The target is a putative phosphatase from Frankia.

Target sequence: MTSAVAESGGARTPAAVLFDMDGLLVDTERLWTRAQEDLAAHLGGVFTPEIKAALMGRGPDTALHLMLSLLGVDGSRFDEAARFVMGRIVELFAAPGAIVARPGAVDLLDALAAQGVPLALVSSSARVLMDHVLGAVGAARFQVSVAGDEVVHGKPDPEPYLRASRLLAAPPARCVVLEDSASGATAGLAAGCVTVLVPSTPRPPDVPADAVVPSLADVTPAWLAALVDRRTPREG

Starting nanobody, numbered sequentially along its chain: QVQLQESGGGLVQAGGSLRLSCVASGRNIADELMVWFRQAPGKERKFVAAIQGSVLVYAESVKGRFTISRDNAKNTVHLQMNSLKPEDTAVYYCHSEDVEKGISYWGKGTQVTVSS

Structure prediction before any mutation:
Amino acid sequence: MTSAVAESGGARTPAAVLFDMDGLLVDTERLWTRAQEDLAAHLGGVFTPEIKAALMGRGPDTALHLMLSLLGVDGSRFDEAARFVMGRIVELFAAPGAIVARPGAVDLLDALAAQGVPLALVSSSARVLMDHVLGAVGAARFQVSVAGDEVVHGKPDPEPYLRASRLLAAPPARCVVLEDSASGATAGLAAGCVTVLVPSTPRPPDVPADAVVPSLADVTPAWLAALVDRRTPREG
Amino acid sequence: QVQLQESGGGLVQAGGSLRLSCVASGRNIADELMVWFRQAPGKERKFVAAIQGSVLVYAESVKGRFTISRDNAKNTVHLQMNSLKPEDTAVYYCHSEDVEKGISYWGKGTQVTVSS
């Protein structure tokens, strides 16, 4: 048997694919909204669409302080509110059937695994929430997971994606980040990853992602591979 | 390019006052949520106060002692700190977010030290 191997043309597989969690892999927005509604009721107020809009995209402490202010609730109740919402969201994530994969998510995970592509799950959510998602979608699908409470600087800082890349021994320039949010897509770009935006809202983020697609159902391993290869020649 | 630059920190005795300023360049802050955070040695960065339009938000530990305000003509946010306590000792950071672009802007911080 000869040792020679002929190279064929075509796009190489990505070195890894790094999945955002909330709003990308799974549909958890309704659970967060419910936890916030329950918190507002607990505090004697109502979680309105106007309050929800004001909190969007804010860091968790800032968002909670702002929510209390907008509800007219004394800031002395901050620690009570923080414990309530965390306890409630953990309960909601733990409920049977609560974690629902987004359209095309499971098919894409399986298609990438069939090609031997390493996968990471990278979230701003705490480990306790991520573990419920991993349990629902299959922890064995991911070689690496990075939770929000396991990094010093969360999204939009590149740290979470750089950490996932390092743990997978996959160079960032050959990794694909799949994200739905402005802060997450910024983190992926700052890490030097090929970044694909899959918006979960009608107003897509104003971020210069490498590609924008309406759904994970529109994403294939071959398309990701082609995208990574096009990015590589731009450096020449 | 957006920059936030804090000033006004220093050493002060307990019960004293300081006024911090954060000057923004490259971004109009008039309608933005502007936030002060602080970080004591070995501790996590913690929310202090925020301003957006007419909405003023304070952490409980500083309510009644600190006042946040904005000077739109100078693109500047201020934090007036009265009745300072040793527990207020920290590096104070100015923060702004561009929610549409998902970018966080942080100043380099200004040290406040309150001696007992």
């Amino acid at each position: 048997m000869t040792s020679a191997v002929a190279e064929s043309g075509g796009a190489r597989t990505p070195a890894a694919v790094l999945f955002d969690m909330d709003g990308l892999l799974v549909d958890t927005e309704r659970l967060w909204t419910r936890a916030q509604e329950d918190l507002a009721a607990h505090l004697g107020g109502v979680f309105t669409p106007e309050i929800k809009a004001a909190l969007m995209g804010r860091g968790p402490d800032t968002a909670l302080h702002l929510m209390l202010s907008l509800l007219g609730v004394d800031g002395s109740r901050f620690d009570e509110a923080a414990r309530f919402v965390m306890g409630r969201i953990v309960e909601l994530f733990a409920a049977p059937g609560a974690i629902v994969a987004r359209p095309g998510a499971v098919d894409l995970l399986d298609a990438l695994a069939a090609q031997g592509v390493p996968l990471a799950l990278v979230s701003s959510s705490a480990r306790v929430l991520m573990d419920h998602v991993l349990g629902a979608v299959g922890a064995a699908r991911f070689q690496v997971s990075v939770a929000g409470d396991e990094v010093v600087h969360g999204k939009p800082d590149p740290e979470p994606y750089l950490r996932a890349s390092r743990l997978l021994a996959a160079p960032p320039a050959r990794c694909v980040v799949l994200e739905d949010s402005a802060s997450g897509a910024t983190a992926g770009l700052a890490a030097g990853c090929v970044t694909v935006l899959v918006p979960s809202t009608p107003r897509p983020p104003d971020v210069p992602a490498d590609a924008v697609v309406p759904s994970l159902a529109d994403v294939t391993p071959a398309w990701l591979a082609a995208l990574v290869d096009r990015r590589t020649p731009r450096e020449g | 390019q957006v920059q936030l630059q804090e000033s006004g920190g220093g050493l002060v005795q307990a019960g004293g006052s300081l006024r911090l300023s954060c000057v923004a360049s490259g971004r109009n802050i008039a309608d933005e949520l502007m936030v002060w955070f602080r970080q004591a040695p070995g501790k996590e960065r913690k929310f202090v106060a925020a301003i957006q339009g007419s909405v003023l938000v304070y952490a409980e530990s500083v309510k009644g002692r600190f006042t946040i305000s904005r000077d739109n003509a100078k693109n500047t946010v201020h934090l007036q700190m009265n009745s300072l306590k040793p527990e207020d000792t920290a590096v104070y950071y100015c923060h702004s977010e561009d929610v549409e672009k998902g970018i966080s802007y942080w100043g380099k911080g200004t040290q406040v030290t309150v001696s007992s």

Every structure here is a computed model, and every statement about binding is a prediction drawn from such models, not a measurement.

## Variant 1: Val57Tyr + Glu100Trp

In the binder's CDR2, Val57 rests against target helix residues His65, Leu66 and Ser69, while Glu100 in CDR3 shares a backbone hydrogen bond with target Asp206. Introduced into this binder, Val57Tyr + Glu100Trp is a large setback for predicted binding.

The variant cannot be placed reliably on the target. The aromatic rings may be too bulky, but neither change can be blamed alone. The starting design remains the current lead.

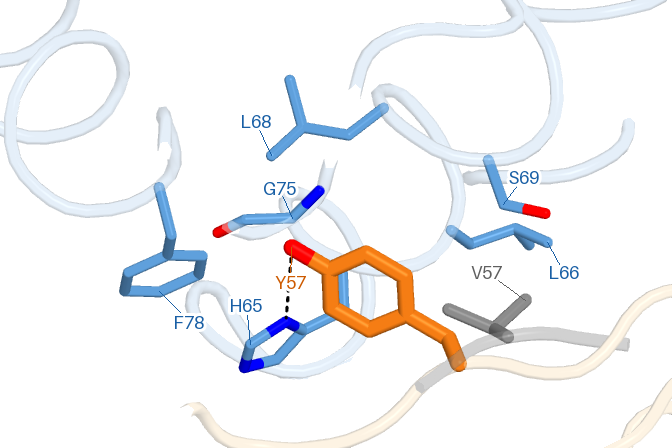
Val57Tyr near target His65, Leu66 and Ser69, with the old side chain gray, the new one orange and target residues blue. These views use one predicted model apiece and draw its polar contacts as dashes; the discussion ignores those that don't recur across predictions.

## Variant 2: Lys101Tyr

Lys101 in CDR3 lies against target Asp206 and forms a salt bridge with it, while its backbone hydrogen-bonds to target Thr186. In the Lys101Tyr variant, modelled binding is greatly diminished.

No dependable binding arrangement emerges. Tyrosine removes the positive charge, and its rigid ring may fit poorly where a flexible chain lay.

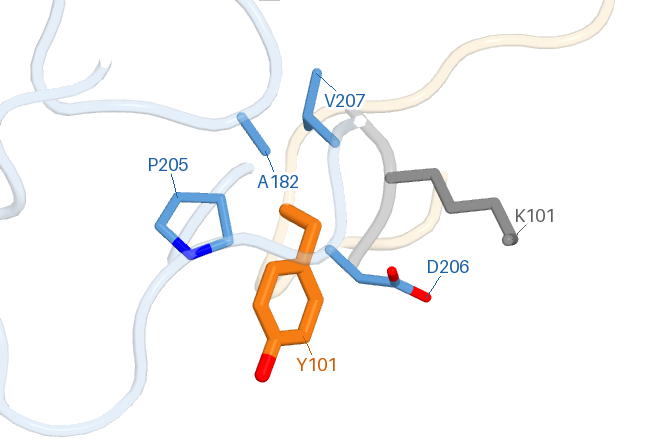
Lys101Tyr laid onto the earlier design's pose, near target Ala182, Pro205, Asp206 and Val207.

## Variant 3: Glu97Tyr + Val99Trp

In CDR3, Glu97 forms a salt bridge with target Arg58, and Val99 only grazes target Met56, Gly57, Arg58 and Ala182. Glu97Tyr + Val99Trp appears highly detrimental to predicted binding.

The modelled complex is too uncertain to show new contacts. Losing the charge pair, crowding the target loop with tryptophan, or both could be responsible.

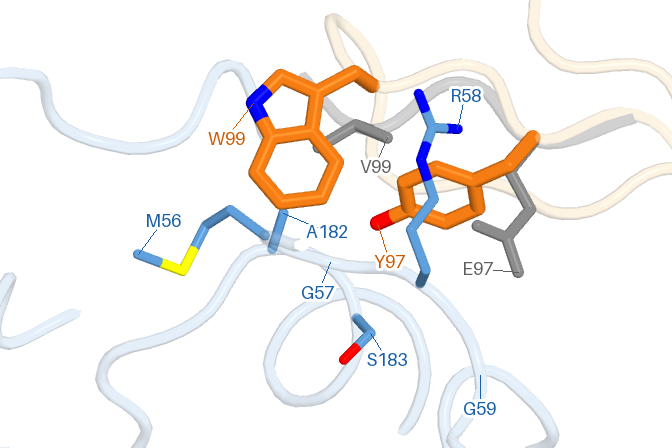
Glu97Tyr + Val99Trp laid onto the earlier design's pose, near target Met56, Gly57, Arg58 and Ala182.

## Variant 4: Gln52Glu

Consider Gln52Glu, at a CDR2 residue that only brushes target Arg58. Relative to the current lead, the expected affinity is sharply lowered.

An acid near an arginine might seem attractive, yet the binder no longer has a well-defined position. The one faint contact of the original glutamine does not explain so large a loss.

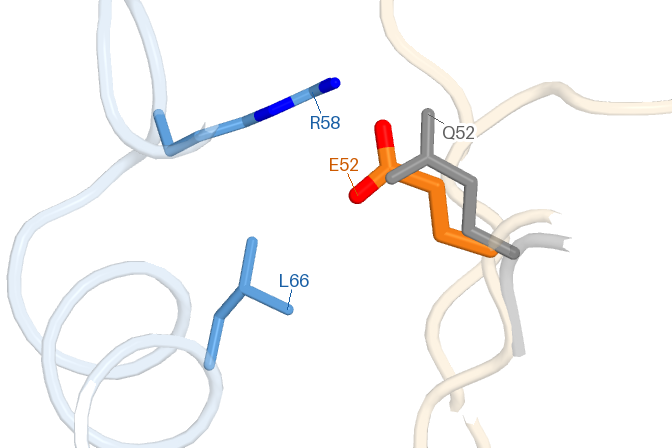
Gln52Glu laid onto the earlier design's pose, near target Arg58 and Leu66.

## Variant 5: Ser104Asp

Ser104 in CDR3 makes no lasting contact with the target. Introducing Ser104Asp is an improvement for predicted binding.

The aspartate settles against target Pro156. No salt bridge appears, so the gain may come from a slightly longer side chain reaching a surface that serine misses. This variant becomes the current lead.

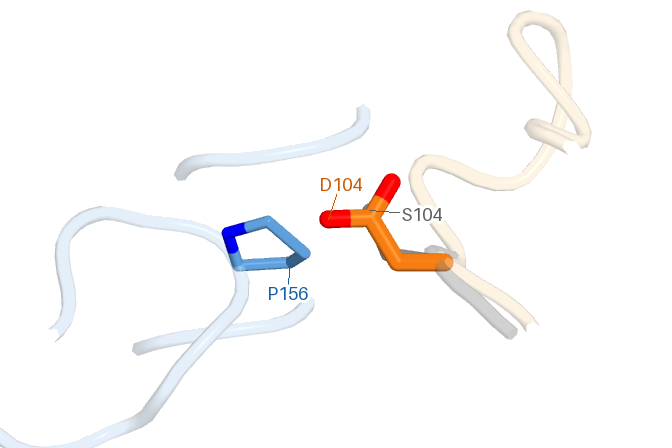
Ser104Asp beside target Pro156.

## Variant 6: Leu33Phe + Gly102His

Leu33 in CDR1 leans on target Arg58, and the backbone of Gly102 in CDR3 hydrogen-bonds to target Thr186. With Leu33Phe + Gly102His, computed binding is much diminished.

The model gives no trustworthy placement. Both changes add bulk at existing contacts, so either could disturb the fit.

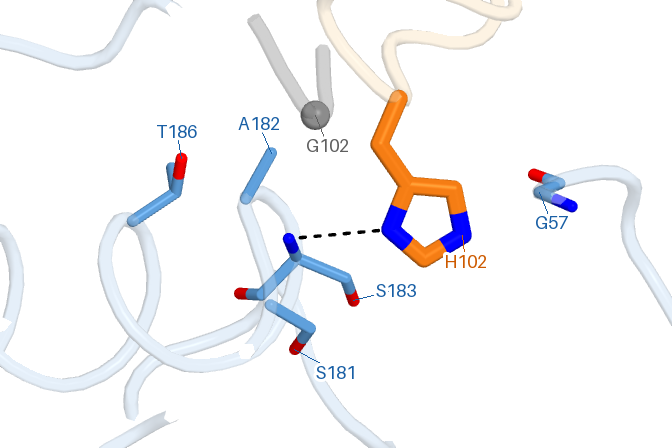
Gly102His near target Gly57, Ala182, Ser183 and Thr186.

## Variant 7: Gly102Asn

Binder Gly102, with its backbone bond to target Thr186, now changes alone. Gly102Asn appears strongly detrimental to binding in the prediction.

The new contacts cannot be assigned with confidence. Glycine has no side chain and permits unusual backbone angles, so the loop probably depends on its smallness or its flexibility. That could also account for the preceding result.

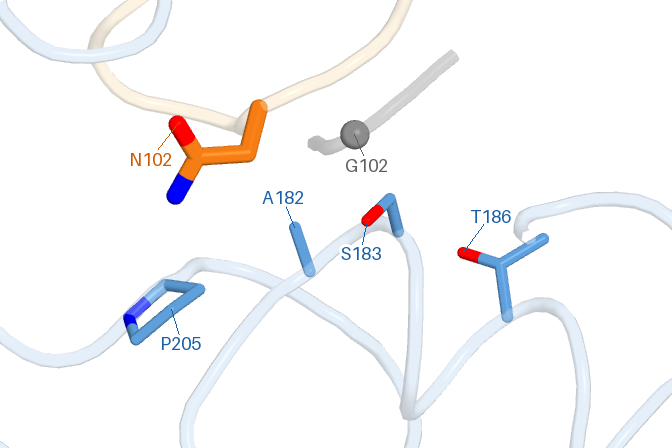
Gly102Asn near target Ala182, Ser183, Thr186 and Pro205.

## Variant 8: Lys101Leu

In the current lead, binder Lys101 keeps its backbone bond to target Thr186 and lies along Asp206, though without the earlier salt bridge. Consider Lys101Leu: predicted affinity falls far below that of the lead.

The variant finds no convincing seat on the target. A branched, wholly nonpolar side chain is plausibly a poor neighbour for the charged Asp206.

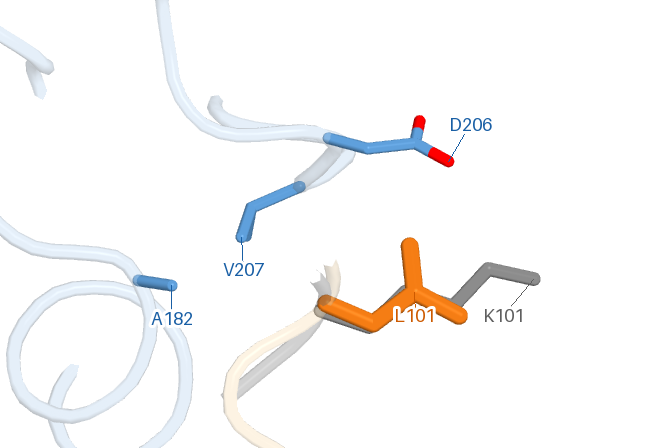
Lys101Leu laid onto the earlier design's pose, near target Ala182, Asp206 and Val207.

## Variant 9: Glu97Asp + Glu100Asp

Binder Glu97 now rests on target Arg58, forms a salt bridge with it and hydrogen-bonds to the backbone of target Gly59. Binder Glu100 has only its backbone bond to target Asp206. Introduced together, Glu97Asp + Glu100Asp is a large improvement for modelled binding.

Asp97 keeps the salt bridge but gives up the other contacts. Asp100 keeps the backbone bond and adds a salt bridge to target Arg203. Shortening an acid by one carbon repositions its charge, and the new pairing is a plausible source of the gain, although neither change is tested alone. Both join Asp104 in the current lead.

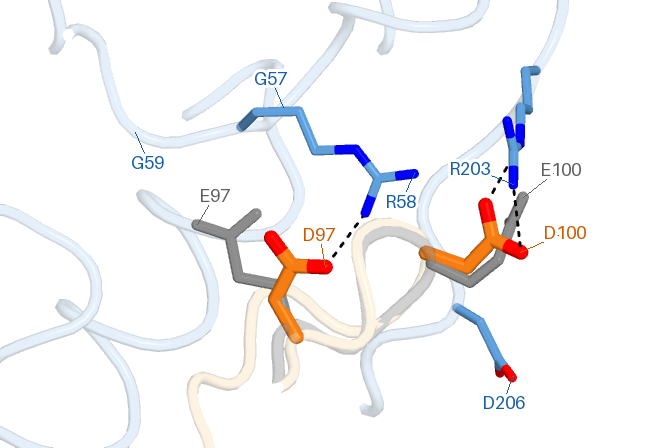
Glu97Asp + Glu100Asp with target Arg58, Gly59, Arg203 and Asp206.

## Variant 10: Leu33Gln

Binder Leu33 sits against target Arg58. In the Leu33Gln variant, predicted binding is severely diminished.

How this variant would dock is unclear. Arginine offers nonpolar surface along its stem, and leucine probably covers it better than a polar amide of similar size.

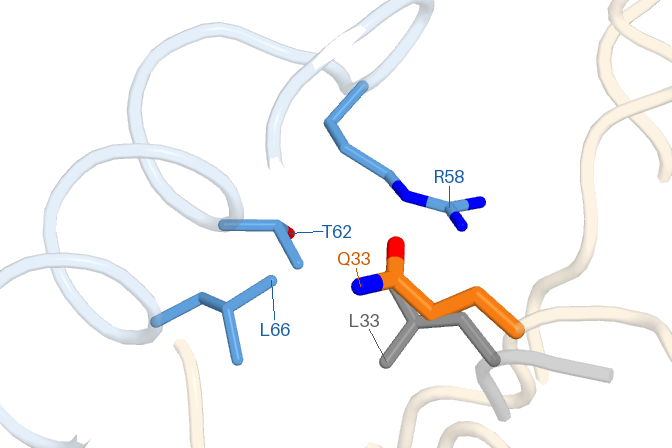
Leu33Gln near target Arg58, Thr62 and Leu66.

## Variant 11: Lys101Pro

Binder Lys101 still contacts target Asp206 and bonds to Thr186 through its backbone. Lys101Pro appears very detrimental to computed binding.

No reliable complex results. Proline restricts the backbone and removes its amide hydrogen, which may distort a stretch of CDR3 that binds through main-chain hydrogen bonds.

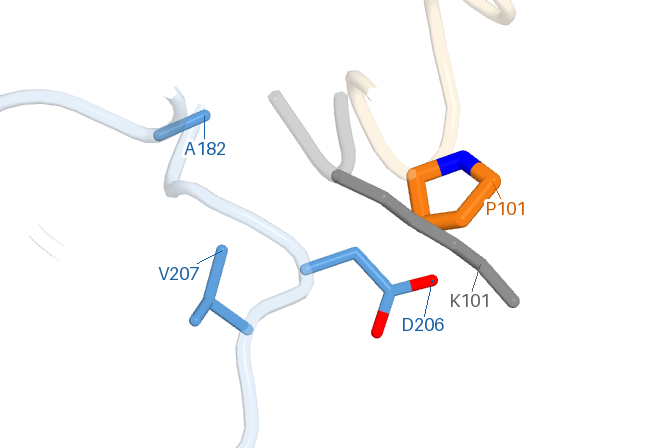
Lys101Pro laid onto the earlier design's pose, near target Ala182, Asp206 and Val207.

## Variant 12: Leu56Ile

Consider Leu56Ile, at a CDR2 position in glancing contact with target Ser69. Compared with the current lead, expected affinity is lowered.

Isoleucine touches Ser69 just as lightly, so the contacts do not explain the loss. Branching closer to the backbone might affect the shape of CDR2.

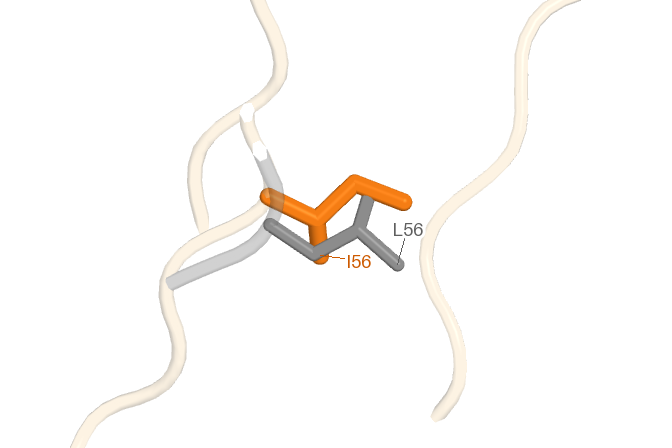
Leu56Ile, with no target residue close enough to be drawn.

## Variant 13: Lys101His

Histidine now replaces binder Lys101 beside target Thr186 and Asp206. Introduced into the current lead, Lys101His is a setback for predicted binding, though a milder one than the tyrosine, leucine and proline changes.

His101 keeps both contacts and adds a hydrogen bond to Asp206. Elsewhere, binder Gly102 regains a backbone bond to Thr186 that the current lead lacks, while binder Val55 loses touch with target Leu70. A polar side chain seems better tolerated here, but the added bonds may not repay the lost hydrophobic contact.

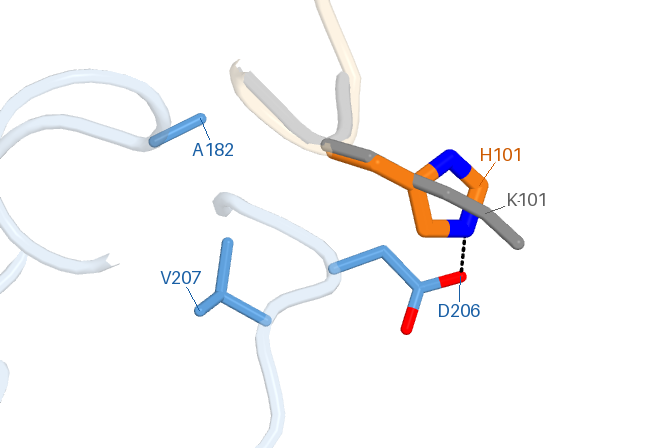
Lys101His near target Ala182, Asp206 and Val207.

## Variant 14: Val99Thr + Asp104Glu

In the current lead, binder Val99 nestles against target Gly57 and Arg58, while binder Asp104 only skims target Pro156. With Val99Thr + Asp104Glu, modelled binding is greatly diminished.

Thr99 keeps the same neighbours, and Glu104 has no consistent partner. Threonine may bury a hydroxyl unfavorably, or the longer acid may fit poorly, but the modest contact changes leave the size of the loss unexplained.

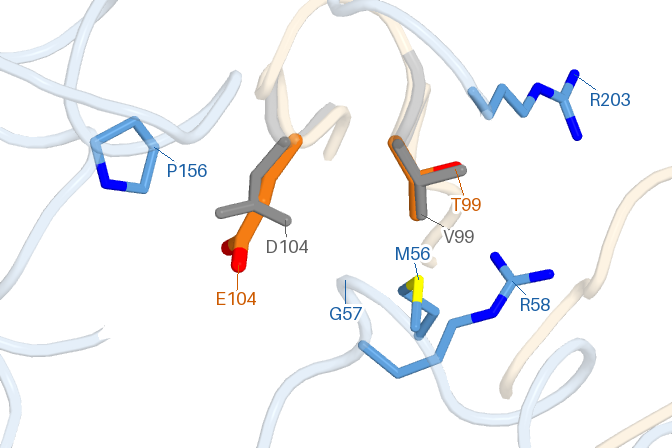
Val99Thr + Asp104Glu with target Gly57, Arg58, Pro156 and Arg203.

## Variant 15: Val55Leu

Val55 in CDR2 makes a hydrophobic contact with Leu70 on the target helix. Val55Leu appears beneficial to predicted binding.

Leu55 retains that contact, while target Leu66 now meets binder Leu33 in place of Val57. The longer side chain may let the binder sit more snugly along the helix. This variant becomes the current lead.

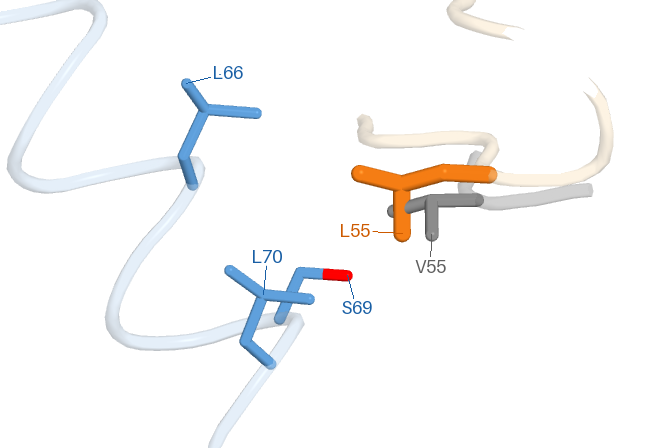
Val55Leu beside target Leu66, Ser69 and Leu70.

## Variant 16: Asp104Trp

Binder Asp104 rests against target Pro156 in the new lead. Consider Asp104Trp: relative to that lead, computed affinity is lowered.

Tryptophan reaches both Pro156 and target Gly59, so touching more residues is not enough. A compact acid may suit this position better than a bulky ring, and Asp104 stays.

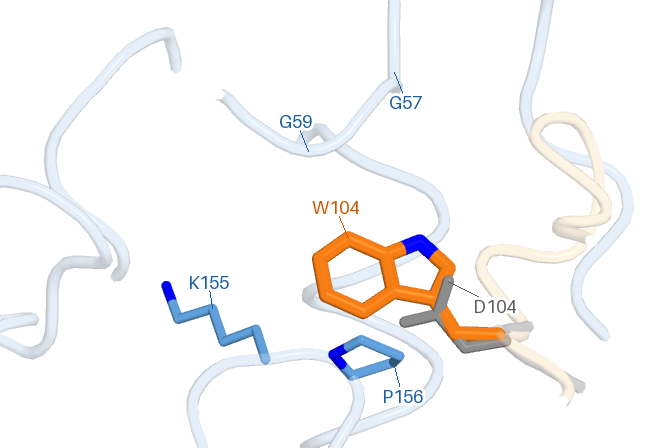
Asp104Trp near target Gly57, Gly59, Lys155 and Pro156.

## The final design and what the predictions favor

The best design is variant 15, which carries Val55Leu + Glu97Asp + Glu100Asp + Ser104Asp. Its interface is modelled with confidence, and its predicted binding is far better than that of the start.

Final sequence: QVQLQESGGGLVQAGGSLRLSCVASGRNIADELMVWFRQAPGKERKFVAAIQGSLLVYAESVKGRFTISRDNAKNTVHLQMNSLKPEDTAVYYCHSDDVDKGIDYWGKGTQVTVSS

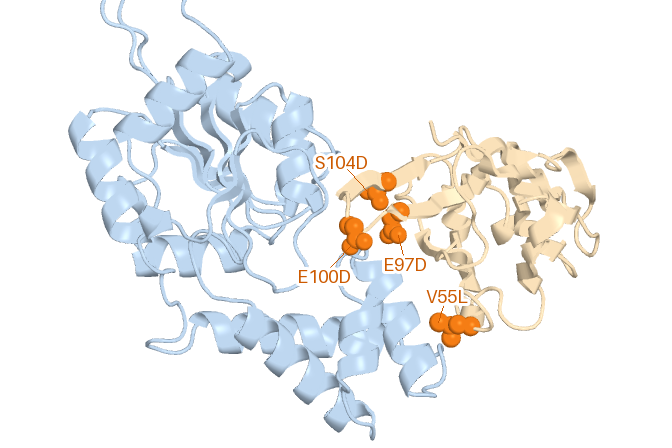
The whole final complex, with the target pale blue, the binder pale orange and the side chains that differ from the start as orange spheres.

The predictions favor short acids in CDR3: Asp97 paired with target Arg58, Asp100 paired with target Arg203, and Asp104 against target Pro156. Backbone hydrogen bonds from binder positions 100 and 101 to target Asp206 and Thr186 also hold this loop. Lysine is preferred at 101 over every replacement tried, as is glycine at 102. Binder Val99 fits against target Gly57 and Arg58, though it is never varied alone.

Around the target helix, the models favor aliphatic side chains: binder Leu33 on Leu66 and the nearby Arg58, Leu55 on Leu70, and Val57 on His65 and Ser69. The framework adds two contacts that no variant tests, with Phe47 on target Thr62 and His65, and Glu60 on target Gly75 and Ser76.

The predictions argue against large aromatic rings in CDR3, proline or leucine at 101, and a polar amide at 33. They also favor leaving binder Gln52 and Leu56 alone, since even close substitutes at these lightly touching positions lower the expected affinity.